# Side-chain swaps in a minibinder against a DNA mismatch endonuclease

A tryptophan on a target helix, touched by both the first and third helices of the starting binder, distinguished this site. The target was the DNA mismatch endonuclease (patch repair protein) from Actinomycetes, and the binder was a 66-residue minibinder. All structures and effects on binding were computed and have not been tested experimentally.

Target sequence: MALLSNESWASSEHARATMRANRSRDTRPELLVRRELHRRGRRFRVNLRPLADDRRRTVDIAFTRLKLVVHIDGCFWHGCPDHFVPPKTNPEYWKQKIARNQQRDLDTDQRLRSAGWTVLRFWEHEAPMSVVEGVEAQIRRMETRITRR

Starting binder: DDEFLEDMKMYIVSKLGGDKLSEKQVKKILKKFKKFVKKQKKKSKSDDPFSDSEKMNLLVEFVDSL

Structure prediction before any mutation:
Amino acid sequence: MALLSNESWASSEHARATMRANRSRDTRPELLVRRELHRRGRRFRVNLRPLADDRRRTVDIAFTRLKLVVHIDGCFWHGCPDHFVPPKTNPEYWKQKIARNQQRDLDTDQRLRSAGWTVLRFWEHEAPMSVVEGVEAQIRRMETRITRR
Amino acid sequence: DDEFLEDMKMYIVSKLGGDKLSEKQVKKILKKFKKFVKKQKKKSKSDDPFSDSEKMNLLVEFVDSL
């Protein structure tokens, strides 16, 4: 065993880095976004069901005073063009399921916009801080319009 | 939600069912998934419940790790 101490140290440091990375990967992207928005002093509702005609439609984050909705879409369930891979079995079932989910998303967003909401959608694969910055930029735009009145 | 449960079952069968999973085996996997979700909830240290979207993403992670 050449340089057991060196190999052991490097292996241990790599293993600790992997464990730290796995913990970071285990923290859900939606939760990371909510935590950072909350740390910045933002107030919002989570898992709001704003559509009276379909109470099963949940929005991930809602700023009710601003009428701003933010969705963070799972790459599998919403058909991310970069990351969706259908399961090997039942691929036509999954293609149809994902297409129905995407149509449901479009319908939900249209209904929200008709009710005066602004709607943002992000993928879960987007960096949480980039998502937060996008939300903050939208909030600032909406607050600027309100302040001018 | 019957659609949510059916989506979970179908994902399990589609990813693992190359060997034809029984309904009993699917139920066992779902029970293990519920335990996994509880562990993830404790790790999150958040009072907010997981959304259905978050649970579905956790299902993908759990099943793909088997």

Binder helix 1 lay against that tryptophan, Trp77, and the target's Phe76, Pro87, Trp94 and Lys97. Helix 3 and the preceding loop also met a charged target patch comprising Arg28, Glu30 and Arg34. Each step swapped binder residues in the parent, the best design up to that point.

## p.Glu3Gln, p.Ser14Tyr, p.Asp48Phe and p.Ser51Gln

Binder Glu3 and Asp48 formed salt bridges with target Lys97 and Arg34, respectively. Binder Ser14 hydrogen-bonded to target Thr89, Asn90 and Trp94, while Ser51 made only marginal contact. Together, the swaps sharply lowered predicted affinity, leaving no reliable pose. Lost charge pairs or crowding at position 14 may have contributed.

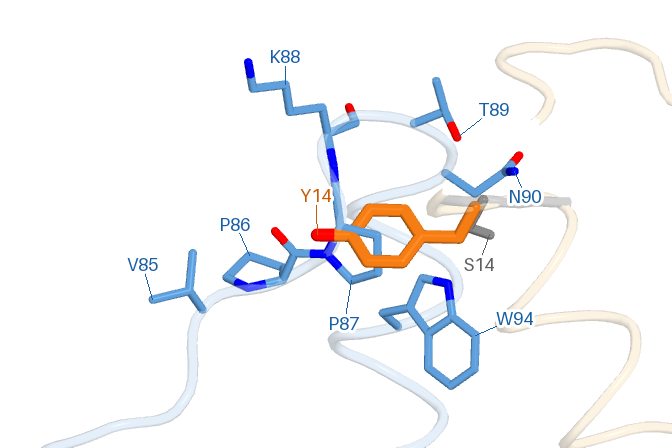
Binder p.Ser14Tyr, with the old side chain gray, the new one orange, and target residues including Pro87, Asn90 and Trp94 blue. Throughout, dashed lines are the polar contacts of just the one model drawn; a bond that most other predictions lack is treated as absent in the text.

## p.Glu54Gln

Binder Glu54 paired with target Arg34 but lay near the like-charged target Glu30. Relative to the parent, glutamine made the modeled interaction neither stronger nor weaker. The pose shifted, and Gln54 only grazed Glu30. Relief of repulsion may have offset the lost salt bridge.

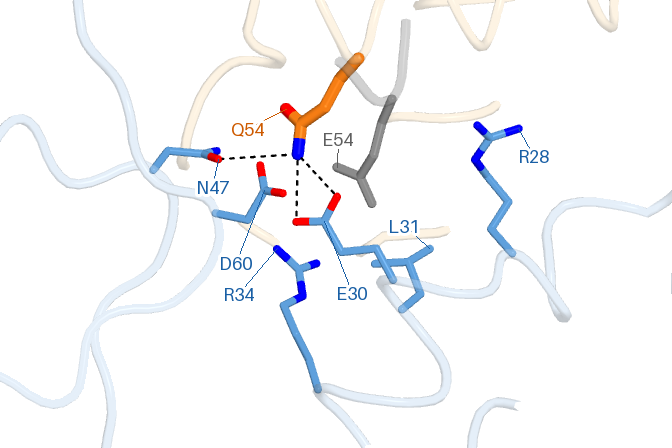
Binder p.Glu54Gln with target Glu30, Leu31 and Arg34.

## p.Asp7Tyr, p.Lys45Leu, p.Ser51Ala and p.Glu61Met

Binder Asp7 rested against target Trp77 and formed a salt bridge with target Lys97; the other swapped residues made little or no contact. With these swaps, predicted binding weakened greatly, and the binder could not be placed reliably. Loss of Asp7 was a plausible cause, though this step did not isolate it.

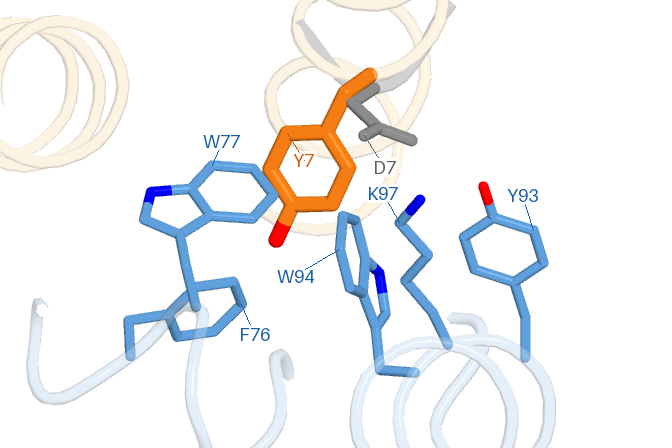
Binder p.Asp7Tyr with target Trp77, Tyr93 and Lys97.

## p.Glu3Thr

Binder Glu3 also paired with target Lys97. Once threonine was introduced, the computed interaction persisted at about the same strength. Thr3 scarcely reached the lysine, suggesting that this salt bridge was dispensable.

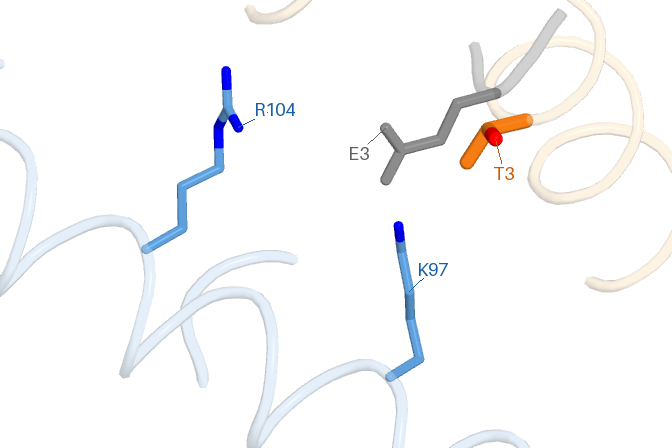
Binder p.Glu3Thr with target Lys97 and Arg104.

## p.Tyr11Gln

Binder Tyr11 nestled among target Phe76, Trp77, Pro87 and Trp94. With glutamine introduced, predicted affinity fell steeply, and no dependable pose emerged. A flexible amide probably could not replace the broad ring against this nonpolar cluster.

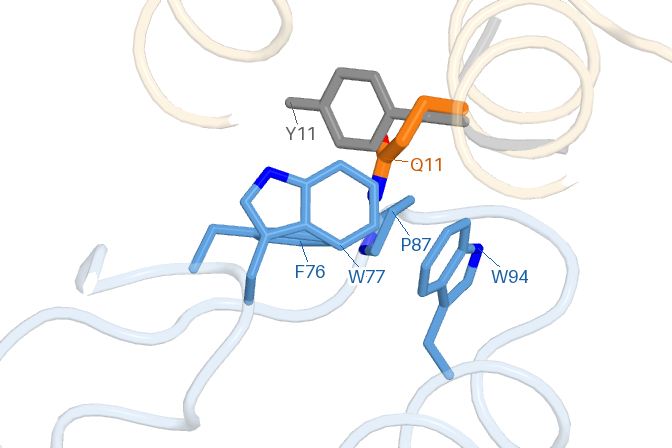
Binder p.Tyr11Gln with target Phe76, Trp77, Pro87 and Trp94.

## p.Tyr11Lys

This step replaced the same ring with lysine. The computed outcome against the parent was strongly negative for binding, again without a settled pose. Lysine's aliphatic stem was apparently no substitute for aromatic packing, and its charge would be costly to bury.

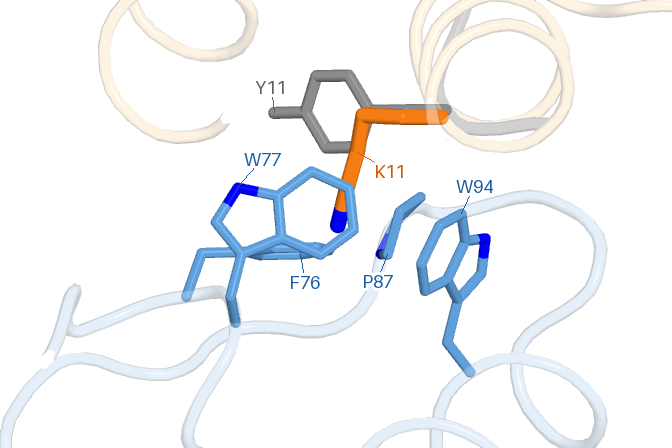
Binder p.Tyr11Lys with target Phe76, Trp77, Pro87 and Trp94.

## p.Asp7Gln

Binder Asp7, the partner of target Trp77 and Lys97, was now changed alone. The swap lowered predicted affinity substantially and left the pose uncertain. Glutamine is neutral and longer, so the position likely depended on aspartate's charge, its compactness, or both.

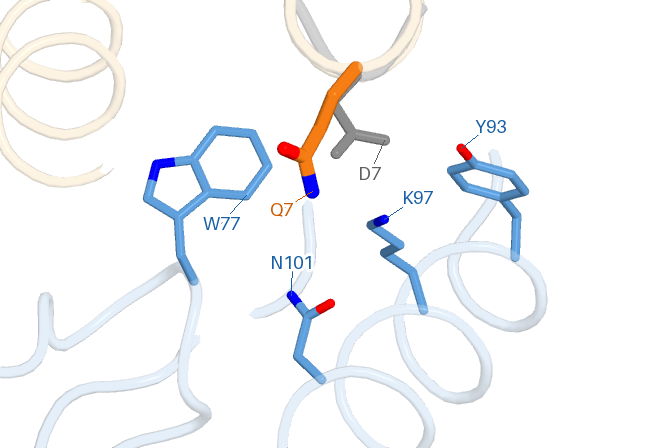
Binder p.Asp7Gln with target Trp77, Tyr93 and Lys97.

## p.Asp2Glu

Binder Asp2, near the start of helix 1, had no stable target contact. Relative to the parent, glutamate made the predicted interaction stronger, and this variant became the parent. The pose shifted, but Glu2 also lacked a steady partner, so contacts did not explain the gain.

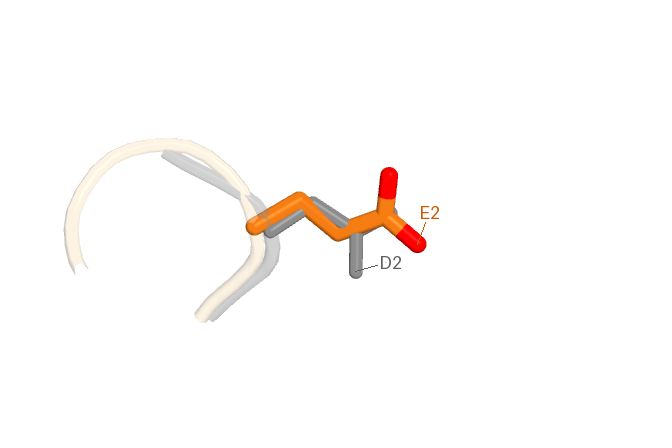
Binder p.Asp2Glu, with no target residue close enough to be drawn.

## p.Gln40Glu

Binder Gln40, in helix 2, lightly touched target Asp26. With glutamate, predicted binding held steady, and the parent was retained. Glu40 formed a salt bridge with target Arg28, perhaps too exposed to water to add much.

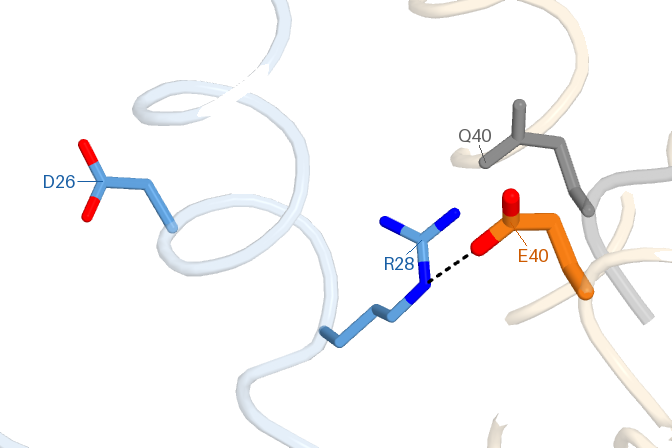
Binder p.Gln40Glu with target Asp26 and Arg28.

## p.Asn57Ser

Binder Asn57, in helix 3, hydrogen-bonded to target Glu124. Once serine was introduced, the modeled interaction strengthened, and the swap was carried forward. Ser57 kept that bond, while the backbone of binder Asp52 gained one to target Asn47. The smaller side chain may have let the helix seat better.

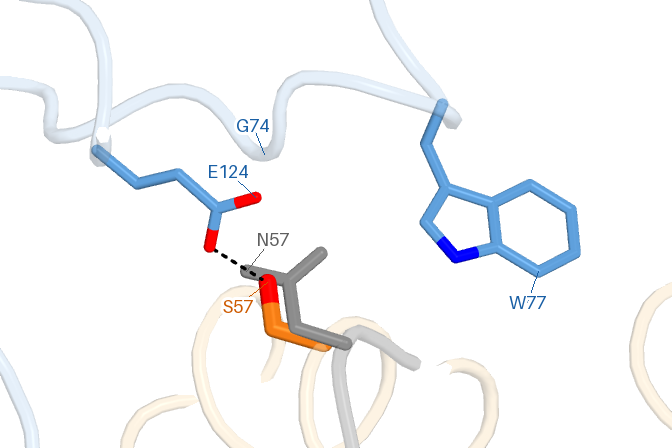
Binder p.Asn57Ser with target Gly74, Trp77 and Glu124.

## p.Leu59Tyr

Binder Leu59, in helix 3, only brushed target Trp77. With tyrosine introduced, predicted affinity fell sharply. Tyr59 packed against Trp77, but the binder adopted a different pose, suggesting that the ring did not fit the parent's arrangement.

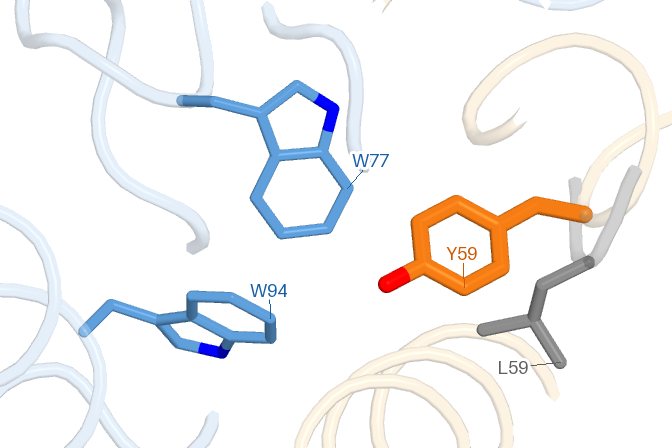
Binder p.Leu59Tyr with target Trp77 and Trp94.

## p.Val60His

The neighboring binder Val60 lay against target Phe76 and Trp77. For histidine, the computed outcome was negative for binding. His60 made no steady contact, and in the shifted pose binder Tyr11 lost its packing with Trp77. A larger, polar side chain probably suited this hydrophobic surface poorly.

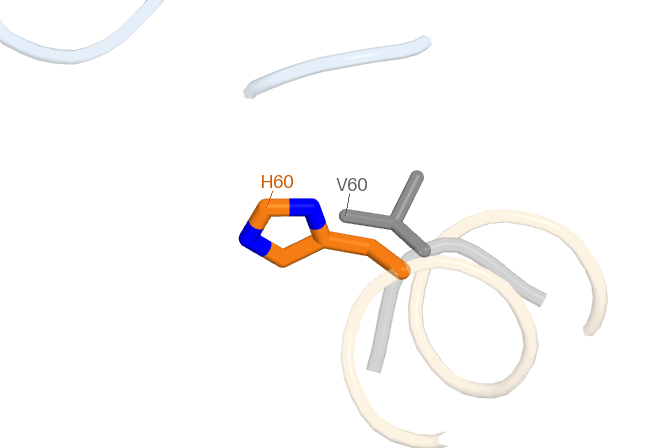
Binder p.Val60His, with no target residue close enough to be drawn.

## p.Met56Phe

Binder Met56, in helix 3, met target Trp77 through packing and a backbone hydrogen bond. The swap left predicted affinity essentially unchanged and was not kept. Phe56 touched target Phe76, Trp77 and Trp94, but the pose shifted, the hydrogen bond disappeared, and binder Tyr11 and Ser14 lost some packing. Gains and losses may have canceled.

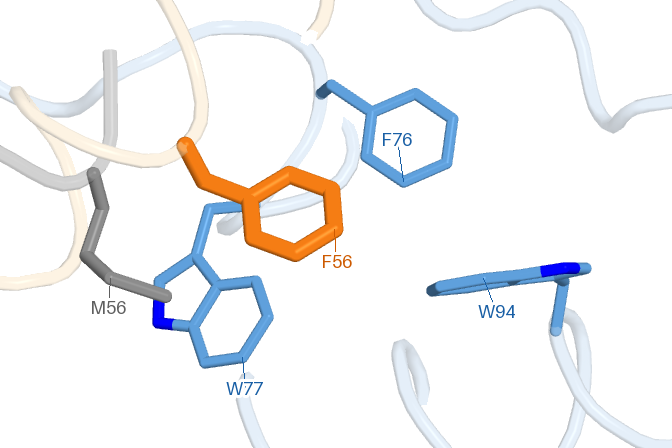
Binder p.Met56Phe with target Phe76, Trp77 and Trp94.

## p.Gln40Glu, p.Ser46Thr, p.Glu54Gln and p.Asp64Ala

In this parent, Gln40 hydrogen-bonded to target Arg28, and loop residue Ser46 grazed target Leu31. Binder Glu54 still paired with target Arg34 beside Glu30, and binder Asp64 had no steady partner. Relative to the parent, the swaps made the predicted interaction stronger, and all were carried forward.

Binder Glu40 formed a salt bridge with target Arg28, and Gln54 hydrogen-bonded to target Glu30, replacing a like-charge contact. Binder Thr46 remained peripheral and Ala64 unengaged, while Phe4 gained packing against target Trp77. Better charge matching may have helped, but no single swap could be credited: p.Gln40Glu and p.Glu54Gln had each been neutral in earlier parents.

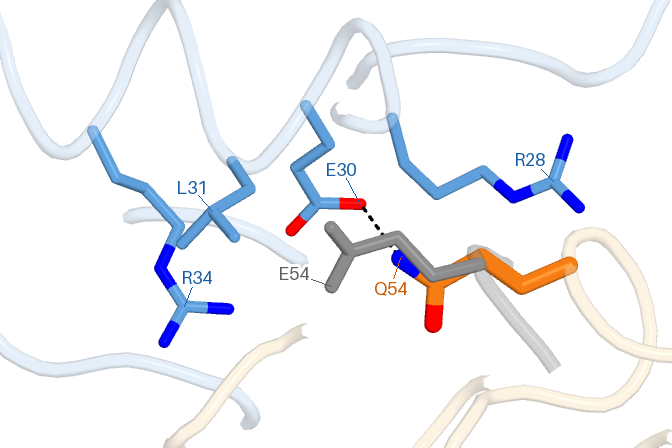
Binder p.Glu54Gln with target Arg28, Glu30 and Arg34.

## p.Asp7Glu, p.Glu40Asn, p.Pro49Lys and p.Asp52Asn

Binder Asp7 now engaged target Tyr93 as well as Trp77 and Lys97, and binder Glu40 paired with target Arg28. Binder Pro49 and Asp52 made only glancing contacts. With these swaps, predicted binding weakened severely, and no reliable pose remained. Glu7 preserved the charge, so its extra length may have mattered, although the other swaps could equally have been responsible.

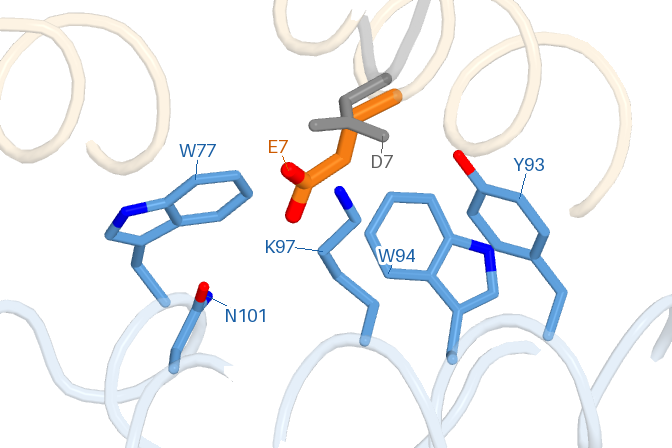
Binder p.Asp7Glu with target Trp77, Tyr93 and Lys97.

## p.Phe4Glu, p.Met10Gln, p.Asp48Glu and p.Asp52Glu

Binder Phe4 rested on target Trp77, which binder Asp52 grazed. Binder Met10 covered target Asn90, Tyr93 and Trp94, and binder Asp48 engaged target Arg34, Val46 and Asn47. Once the swaps were introduced, the modeled interaction weakened.

Binder Glu4 lost steady contact, Gln10 kept only target Tyr93, and Glu48 only target Asn47. These losses apparently outweighed a new salt bridge between binder Glu52 and target Arg104.

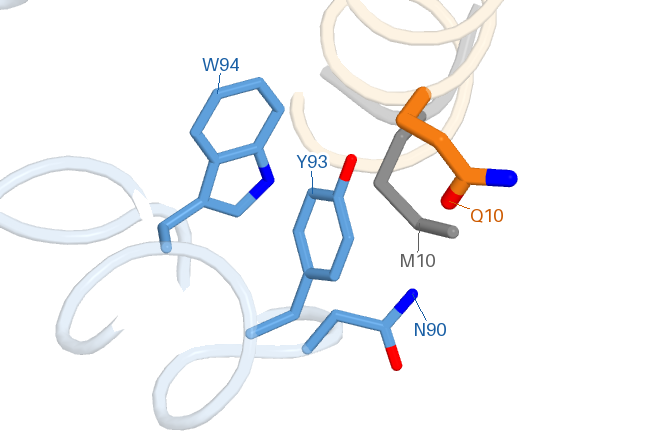
Binder p.Met10Gln with target Asn90, Tyr93 and Trp94.

## p.Asp7Trp, p.Val13Thr, p.Ser14Thr and p.Val60Phe

Binder Asp7 paired with target Lys97, and Val60 packed against target Phe76. Binder Ser14 hydrogen-bonded to target Thr89, Asn90 and Trp94, while Val13 skimmed the first two. With the swaps introduced, predicted affinity fell far below the parent's, and the pose was unresolved. Removing Asp7 was a likely contributor, given the result for p.Asp7Gln, but the effects could not be separated.

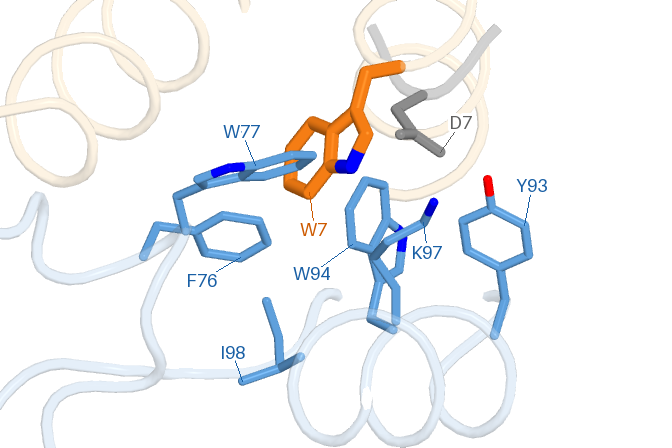
Binder p.Asp7Trp with target Trp77, Tyr93, Trp94 and Lys97.

## Resulting design and target preferences

The best design carried p.Asp2Glu, p.Gln40Glu, p.Ser46Thr, p.Glu54Gln, p.Asn57Ser and p.Asp64Ala. It was predicted to bind far better than the starting design, with a confidently modeled interface.

Final binder: DEEFLEDMKMYIVSKLGGDKLSEKQVKKILKKFKKFVKKEKKKSKTDDPFSDSQKMSLLVEFVASL

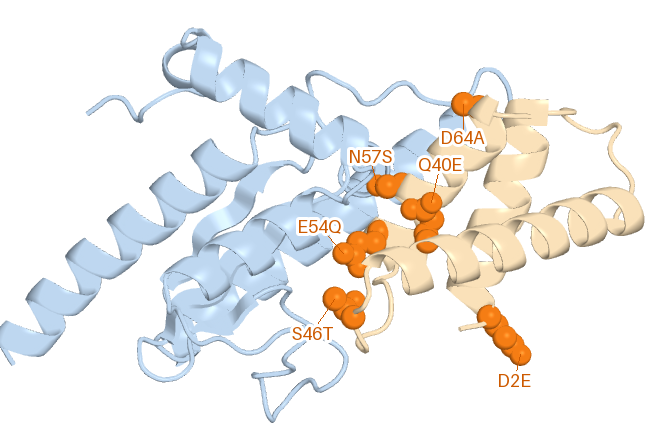
The final complex, with the target pale blue, the binder pale orange, and side chains that differ from the start as orange spheres.

On binder helix 1, the predictions most clearly favored an aromatic Tyr11 against target Phe76, Pro87 and Trp94, and a short, acidic Asp7 beside target Lys97. Hydrophobic residues at binder positions 4 and 10 and a small hydrogen-bonding Ser14 completed this face, although they were varied only in combinations.

On binder helix 3, the predictions favored a compact, nonpolar Val60 against target Phe76 and a small, polar Ser57 facing target Glu124. Position 56 tolerated methionine or phenylalanine. At the charged patch, the favored combination placed binder Glu40 and Glu61 by target Arg28, binder Asp48 by target Arg34, and neutral Gln54 by target Glu30.

The predictions argued against flexible polar or charged replacements for binder Tyr11, loss of Asp7, tyrosine at position 59 and histidine at position 60. An added salt bridge or aromatic contact did not by itself ensure better predicted binding, particularly when existing packing was disturbed.